The target is the HTH marR-type domain-containing protein from Secundilactobacillus collinoides, or possibly one domain of it.

Target sequence: MIEKKAEIDRTISFLNIASRNAQVLLDQALKPLNLNTSNYYFILKIAGHADLTQDQLFNLIHLDHSNVTRRLDQLMQLGMVTKIRSTKDGRQWRLSLTDSGLALVPQIEQAVTAVNAKFFHRLTPVQVQTLTVLLTHLQEE

Starting binder: SAEGSRDFGLIPSREYVKNIYIIAARRSRDRGEPLTDEEIRNYASMLRNHLDDDEAYNEALRYLEEYARR

The predicted pose of the binder on its target:
């Protein structure tokens, strides 16, 4: 009982440490792009869903709407994202990447790939796959 | 979806290529002028980054150049 509880406590602690380490690496890799772990994936979502509305982005991002709006505003201020009025419905806003935002996509993908390689360098591909499967079991259904 | 906020991986090449066409076409249309050679080269470089297959890249490039003439 005491050993089993100590083992569970260590696992949660290592999970928290690993998550923080991954975020530090990713923040460092994104900094030259003027991005961070809180906003970079908005660019990937917009790039991965052509003609996306702001309401559709709210559904893709599991944060409250004020958080999503604030991070979107940051990207617009940086000149990476813009809003376009729909020609069919002048009250709907569609999200678009600027040329700068579009050019950032491969740079973000390269940064994420490099971080993944560095973060998992002590694990084999099979071990990473196993970890992914185990982590999916911890998600809410 | 399972790809929600936790997915930090690559985006589908098909969607990124579609975004390039939409953005390029809008830029030409909004100016009322064709894309410059430099703009075409920049978009073509983006296409190359996401399309490893030469046949797919050449087809995508032909579509890009077609939009650039409009």
């Amino acid at each position: 009982m005491i050993e089993k509880k100590a083992e569970i406590d260590r696992t949660i602690s290592f999970l928290n440490i690993a998550s923080r380490n991954a975020q530090v690496l990713l923040d460092q890799a994104l900094k030259p792009l003027n991005l961070n772990t809180s906003n970079y994936y908005f660019i990937l979502k917009i790039a991965g869903h052509a003609d996306l509305t702001q309401d559709q982005l709210f559904n893709l991002i599991h944060l409250d709407h004020s958080n999503v709006t604030r991070r979107l505003d940051q990207l617009m201020q940086l000149g990476m994202v813009t809003k376009i009025r729909s020609t069919k419905d002048g009250r709907q806003w569609r999200l678009s990447l600027t040329d700068s935002g579009l050019a950032l996509v491969p740079q973000i993908e390269q940064a994420v790939t490099a971080v993944n390689a560095k973060f998992f360098h002590r694990l084999t591909p099979v071990q990473v796959q196993t970890l992914t499967v185990l982590l999916t079991h911890l998600q809410e259904e | 979806s399972a790809e929600g906020s936790r997915d930090f991986g690559l985006i589908p090449s098909r969607e990124y290529v579609k975004n390039i066409y939409i953005i390029a076409a809008r830029r030409s249309r909004d100016r009322g002028e064709p894309l410059t050679d430099e703009e075409i080269r920049n978009y073509a470089s983006m296409l190359r980054n996401h399309l490893d297959d030469d046949e797919a890249y050449n087809e995508a490039l032909r579509y890009l150049e077609e939009y650039a003439r409009r």

Nothing here has been assayed; the structures and all effects on binding are model predictions.

The first candidate is Asn19His, in the binder's second helix. Asn19 hydrogen-bonds to the backbone of target Ala47 and rests against Ala47 and Ala50. Predicted binding is weaker, and the model cannot place the binder with confidence. Histidine can also make hydrogen bonds, but its ring is probably too bulky or wrongly angled for this spot. The starting design remains the template, the best so far and the base for the next replacement.

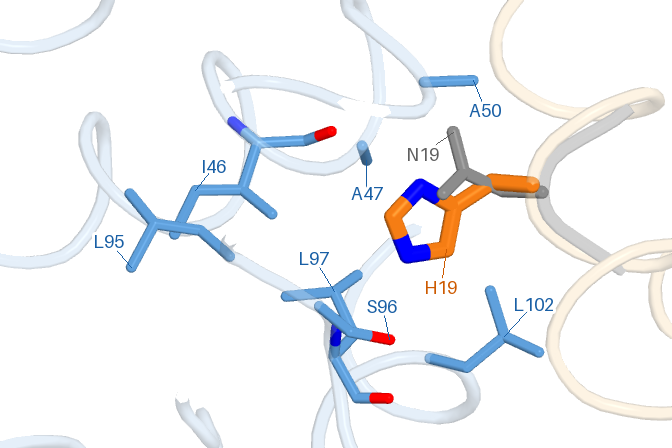
Asn19His near target Ala47, Ala50 and Leu97, with the old side chain gray, the new one orange and target residues blue. These views use one predicted model apiece and draw its polar contacts as dashes; some don't hold up in repeat predictions, and the text doesn't count them.

Next come Tyr16Arg, Ile20Phe, Ile23Arg and Met46Phe together. All four original residues lie against target Leu102. Tyr16 also hydrogen-bonds to its backbone and touches Val105, while Ile23 reaches Leu97 and Met46 reaches Ala103. The result is a large predicted loss with no reliable pose, and the set is dropped. Putting charges and bulky rings around an exposed leucine plausibly spoils a close hydrophobic fit, though no single replacement can be blamed.

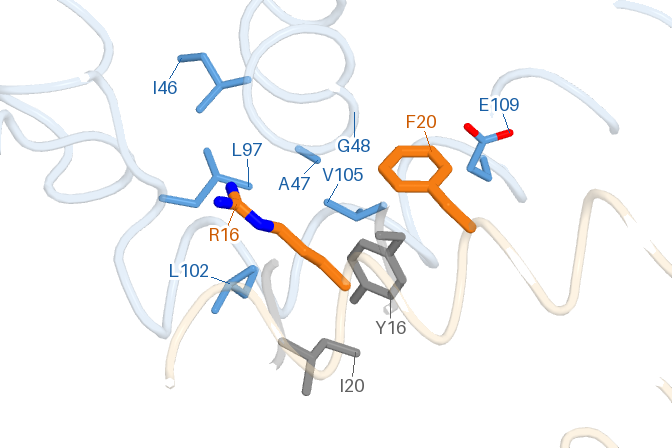
Tyr16Arg and Ile20Phe beside target Leu97, Leu102 and Val105.

His50Arg changes a residue in the binder's third helix that hydrogen-bonds to target Glu109. The modelled interface improves, and this becomes the template. Arg50 forms a salt bridge with Glu109, probably because its long, reliably positive side chain suits a carboxylate better than a mostly neutral histidine does. Elsewhere, binder Tyr16 picks up target Pro106, binder Arg26 gains a hydrogen bond to the Leu97 backbone, and binder Asn19 loses touch with Ala50.

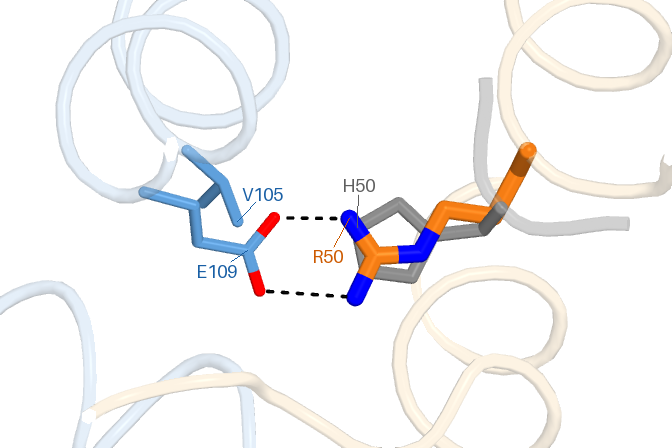
His50Arg with target Glu109 and Val105.

Arg50Asn then replaces the arginine that pairs with target Glu109. Predicted affinity decreases sharply, and no dependable pose emerges. Asparagine is neutral and shorter than either arginine or histidine, so it likely offers neither the charge nor the reach to engage the glutamate. Arg50 stays.

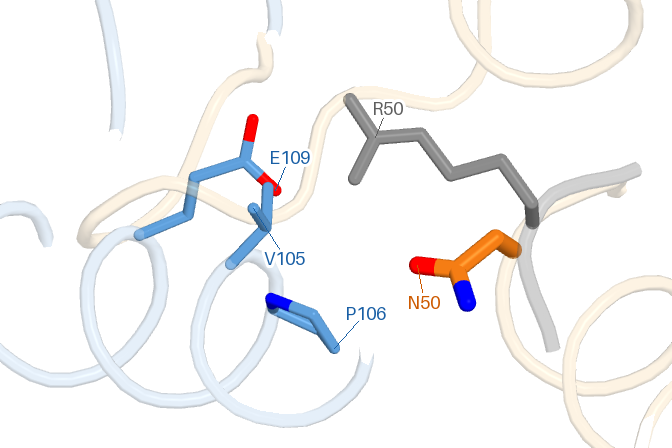
Arg50Asn laid onto the template's pose, near target Pro106 and Glu109.

The following candidate combines Glu3Asp, Ile20Val, Ile23Val and Asn42His. Glu3, in a loop, and Asn42, in the third helix, have no persistent target contact. The isoleucines, both in the second helix, touch target Leu102, and Ile23 also meets Leu97. This candidate is superior by the score, so all four replacements are carried forward. Both valines still touch Leu102, with Val23 now against Asp99 in place of Leu97. His42 just grazes Asp99, and Asp3 stays clear of the target. Smaller hydrophobic groups may let the helix settle more comfortably, but the gain belongs to the set as a whole.

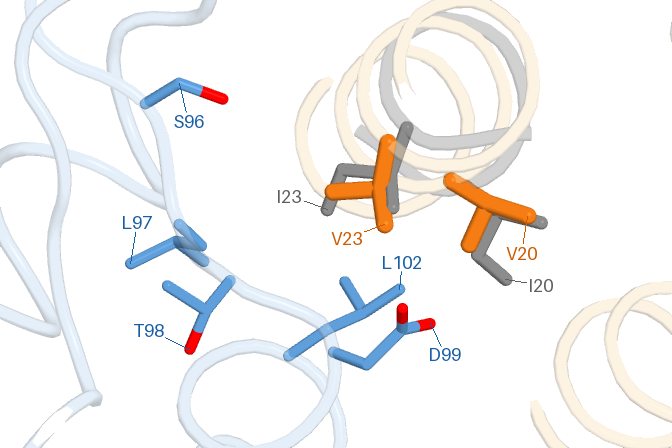
Ile23Val and Ile20Val next to target Leu97, Asp99 and Leu102.

Asn19Ile puts a hydrophobic residue where the binder hydrogen-bonds to the backbone of target Ala47. The modelled interface deteriorates badly, leaving the binder's placement uncertain, and Asn19 is kept. Isoleucine is close to asparagine in size but is branched and has no polar group. Taken with the histidine result, this suggests the site needs both a hydrogen-bonding group and a compact shape.

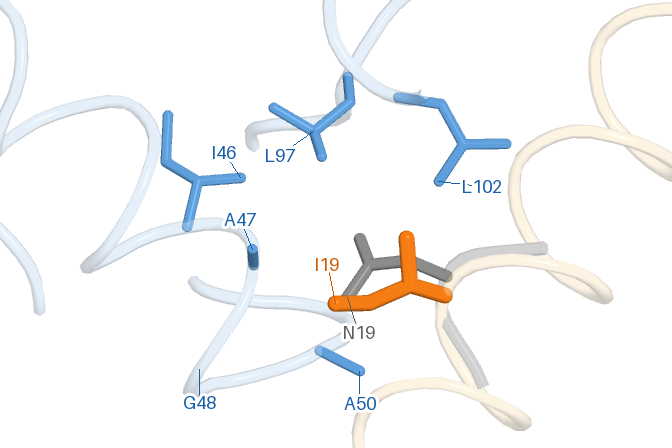
Asn19Ile overlaid on the template's pose beside target Ala47, Gly48 and Ala50.

Asp7Leu alters a residue in the binder's first helix that has no lasting contact with the target. Predicted binding is essentially unchanged. Leu7 finds no steady partner either, so the extra hydrophobic surface presumably has nothing to bury itself against. The template keeps Asp7.

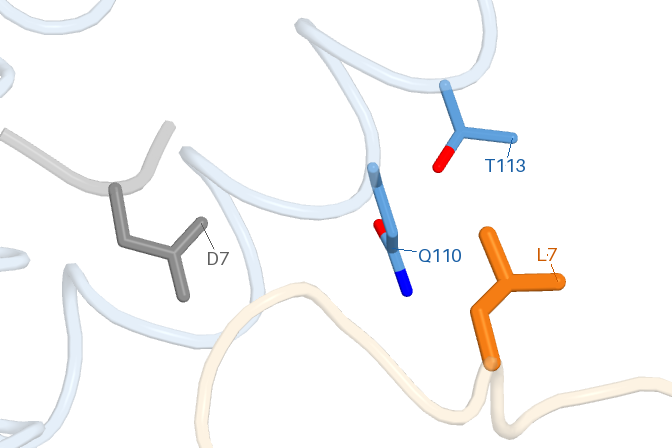
Asp7Leu near target Gln110 and Thr113, with the old binder laid onto the new pose.

Arg6Pro, Ile11Val, Arg26Glu and Arg50Glu arrive as a group. Arg6, in the first helix, has no regular target contact. Ile11, in a loop, nestles against target Leu44, Ala47 and Gly48, and its backbone hydrogen-bonds to Glu109. Arg26 hydrogen-bonds to Ser96 and the Leu97 backbone, and Arg50 pairs with Glu109. The candidate is far inferior by the score, has no trustworthy pose and is set aside. Glu50 would face a like charge, Glu26 cannot donate hydrogen bonds as arginine does, valine fills less space, and proline can disrupt a helix. Any of these could contribute.

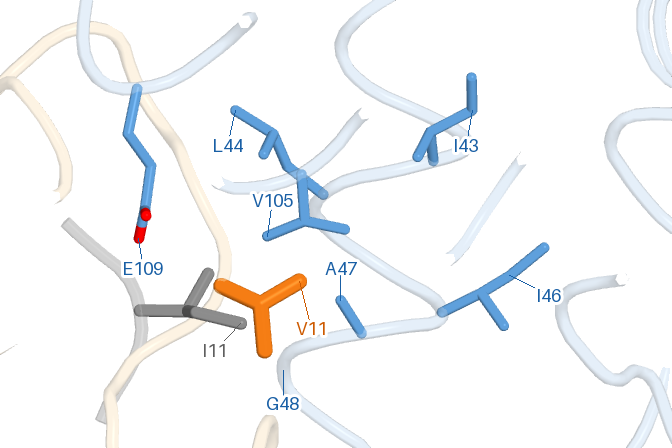
Ile11Val on the template's pose, with target Leu44, Ala47, Gly48 and Glu109.

Ile22Arg changes a second-helix residue that only brushes target Ala50, Asp51 and Ser96. Predicted affinity decreases, so Ile22 is retained. Arg22 does form a salt bridge with Asp51, which means the contacts alone do not explain the loss. An exposed ion pair may simply not repay the cost of pinning down a flexible side chain and displacing its water.

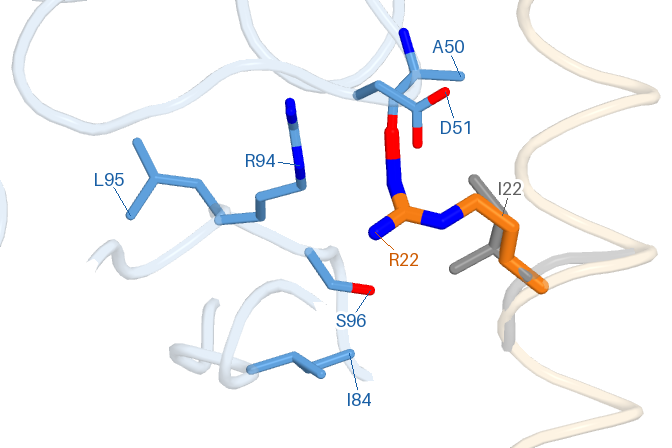
Ile22Arg beside target Ala50, Asp51 and Ser96.

In the binder's third helix, Met46Ile replaces a side chain lying against target Leu102 and Ala103. This brings a predicted gain, and Ile46 joins the template. The isoleucine itself makes only marginal contact with Leu102, but binder Asn19 now fits against target Ala47 and Leu97, and binder Val23 against Thr98. The benefit therefore seems indirect, with a shorter residue here perhaps letting the second helix sit closer to the target.

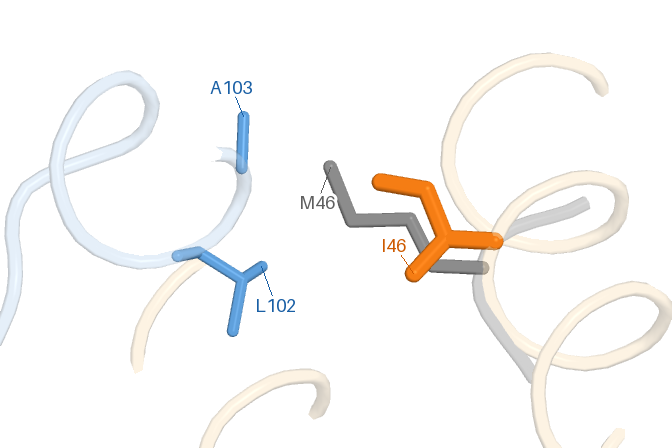
Met46Ile with target Leu102 and Ala103.

Another candidate carries Phe8Ala, Glu15Asp, Tyr16Phe and Val20Tyr. In the current template, first-helix Phe8 has no consistent target contact. Glu15 lies against target Gly48 and hydrogen-bonds to the Ala50 backbone. Tyr16 hydrogen-bonds to the Leu102 backbone and covers Leu102, Val105 and Pro106, and Val20 also touches Leu102. Predicted binding is much weaker, the pose is unresolved, and the template stands. Losing the Tyr16 hydroxyl and crowding position 20 with a ring are both plausible causes, which this candidate cannot separate.

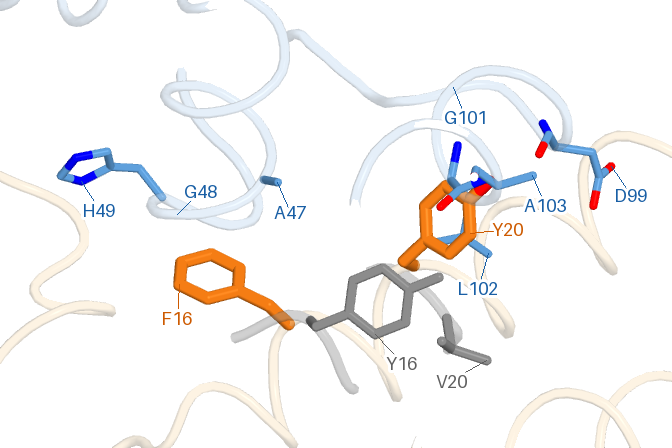
Tyr16Phe and Val20Tyr superimposed on the template's pose, near target Ala47, Asp99 and Leu102.

Tyr16Phe alone removes just the hydroxyl from the residue that hydrogen-bonds to the backbone of target Leu102. The predicted loss is large, and Tyr16 stays. Phe16 still covers Leu102, Val105 and Pro106, so the missing hydrogen bond is the likely cause. Burying a backbone polar group without a partner is generally costly. This replacement could by itself account for much of the previous candidate's loss.

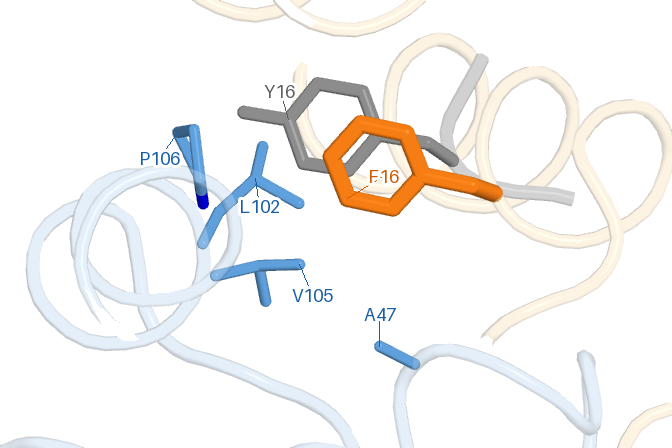
Tyr16Phe against target Leu102, Val105 and Pro106.

Tyr16Ser keeps a hydroxyl but removes the ring that lies across target Leu102, Val105 and Pro106. Predicted affinity decreases steeply, with no credible pose, so the template is unchanged. Serine is probably too short to reach the Leu102 backbone and would leave the hydrophobic patch uncovered. Tyrosine appears to work because its ring both fills the space and delivers the hydroxyl to the right place.

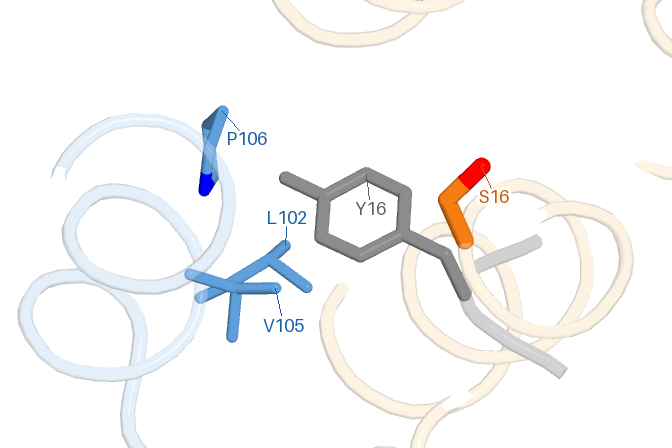
Tyr16Ser placed on the template's pose by target Leu102, Val105 and Pro106.

Asn19Ile is now tried in the template containing Ile46, where Asn19 touches target Ala47 and Leu97 as well as hydrogen-bonding to the Ala47 backbone. Once again the modelled interface deteriorates severely and the binder has no well-defined position. Even with nonpolar neighbours, a hydrophobic side chain apparently cannot stand in for the amide, and Asn19 remains.

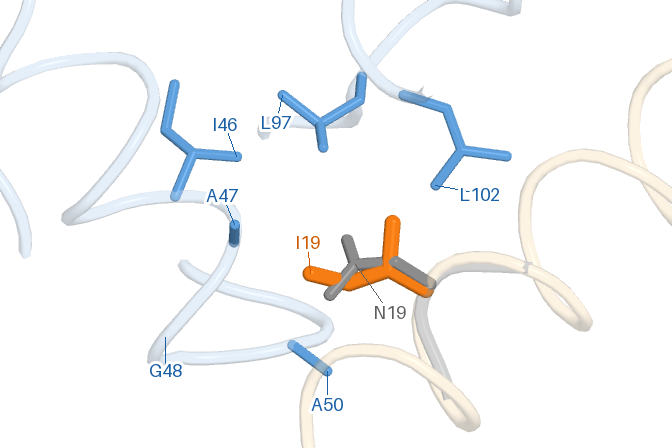
Asn19Ile laid onto the template's pose among target Ala47, Leu97 and Leu102.

Glu15Asp, on its own, shortens the second-helix residue that rests on target Gly48 and hydrogen-bonds to the Ala50 backbone. By the score, the candidate is about level with the template, which keeps Glu15. Asp15 holds on to Gly48 but loses the hydrogen bond, while binder Leu10 gains contact with target Leu44. Either that bond matters little or the new contact offsets it, in marked contrast to the bond made by Tyr16.

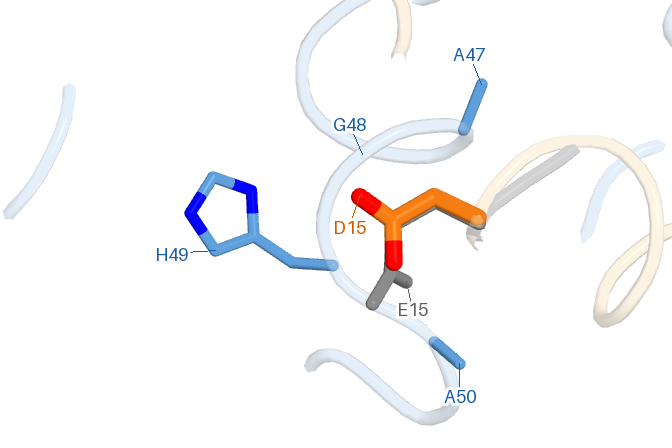
Glu15Asp next to target Gly48, His49 and Ala50.

Glu15Ala, Asn19Thr, Val20Arg and Ile22Ala all fall in the binder's second helix. Glu15 engages target Gly48 and Ala50, Asn19 engages Ala47 and Leu97, Val20 touches Leu102, and Ile22 skims Ala50, Asp51 and Ser96. The candidate is greatly inferior by the score, yields no convincing pose and is not adopted. Losing the Asn19 amide and placing a charge beside Leu102 are reasonable suspects, but the individual effects are unknown.

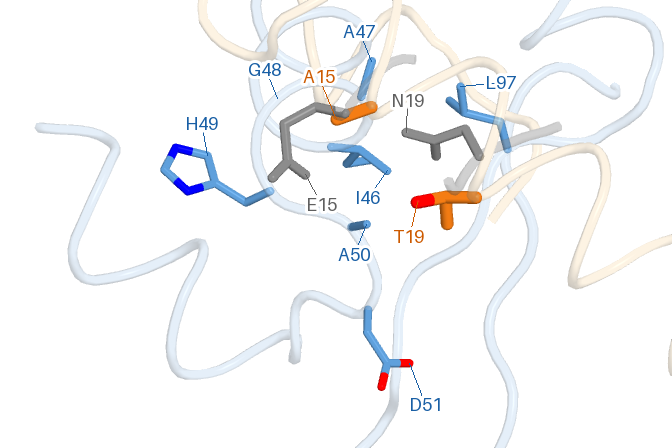
Asn19Thr and Glu15Ala overlaid on the template's pose, near target Ala47, Gly48, Ala50 and Leu97.

The best design overall is the template reached with Met46Ile, which also carries Glu3Asp, Ile20Val, Ile23Val, Asn42His and His50Arg. It is far superior to the starting binder by the score, and its interface is predicted with confidence.

Final binder: SADGSRDFGLIPSREYVKNVYIVAARRSRDRGEPLTDEEIRHYASILRNRLDDDEAYNEALRYLEEYARR

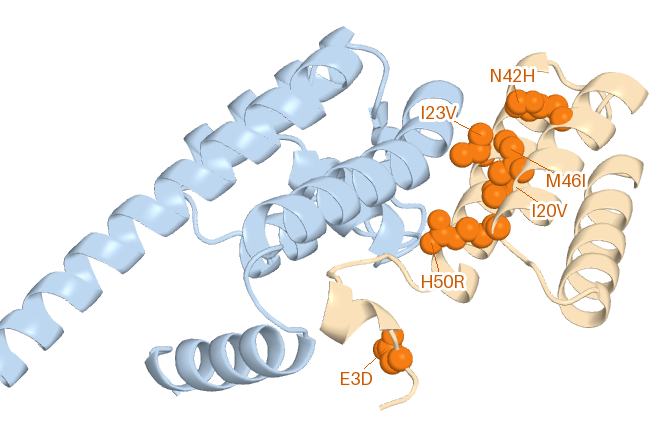
The whole final complex, with the target pale blue, the binder pale orange and side chains that differ from the start as orange spheres.

For this target, the predictions favor a close hydrophobic fit around Leu102, held by precise polar contacts. The clearest preferences on the binder are tyrosine at 16, covering target Leu102, Val105 and Pro106 while bonding to the Leu102 backbone; asparagine at 19, bonding to the Ala47 backbone; and a long positive side chain at 50, facing Glu109. Compact hydrophobic residues suit binder positions 20, 23 and 46, although the valines were only introduced as part of a group.

Binder Ile11 against target Leu44, Ala47 and Gly48, Arg26 at the Ser96 and Leu97 strand, and Arg27 and Tyr43 at Asp99 also support the modelled interface, but none was tested alone. Binder position 15 tolerates either acidic residue, and leucine at 7 adds nothing.

The predictions argue against removing the hydroxyl or ring at binder position 16, replacing the amide at 19, or putting a short neutral residue at 50. Bulky or charged groups around target Leu102, and an acid facing Glu109, also look unfavorable, though that evidence comes from combined replacements. Finally, a new salt bridge does not guarantee a predicted gain: arginine helps opposite target Glu109 but hurts opposite Asp51.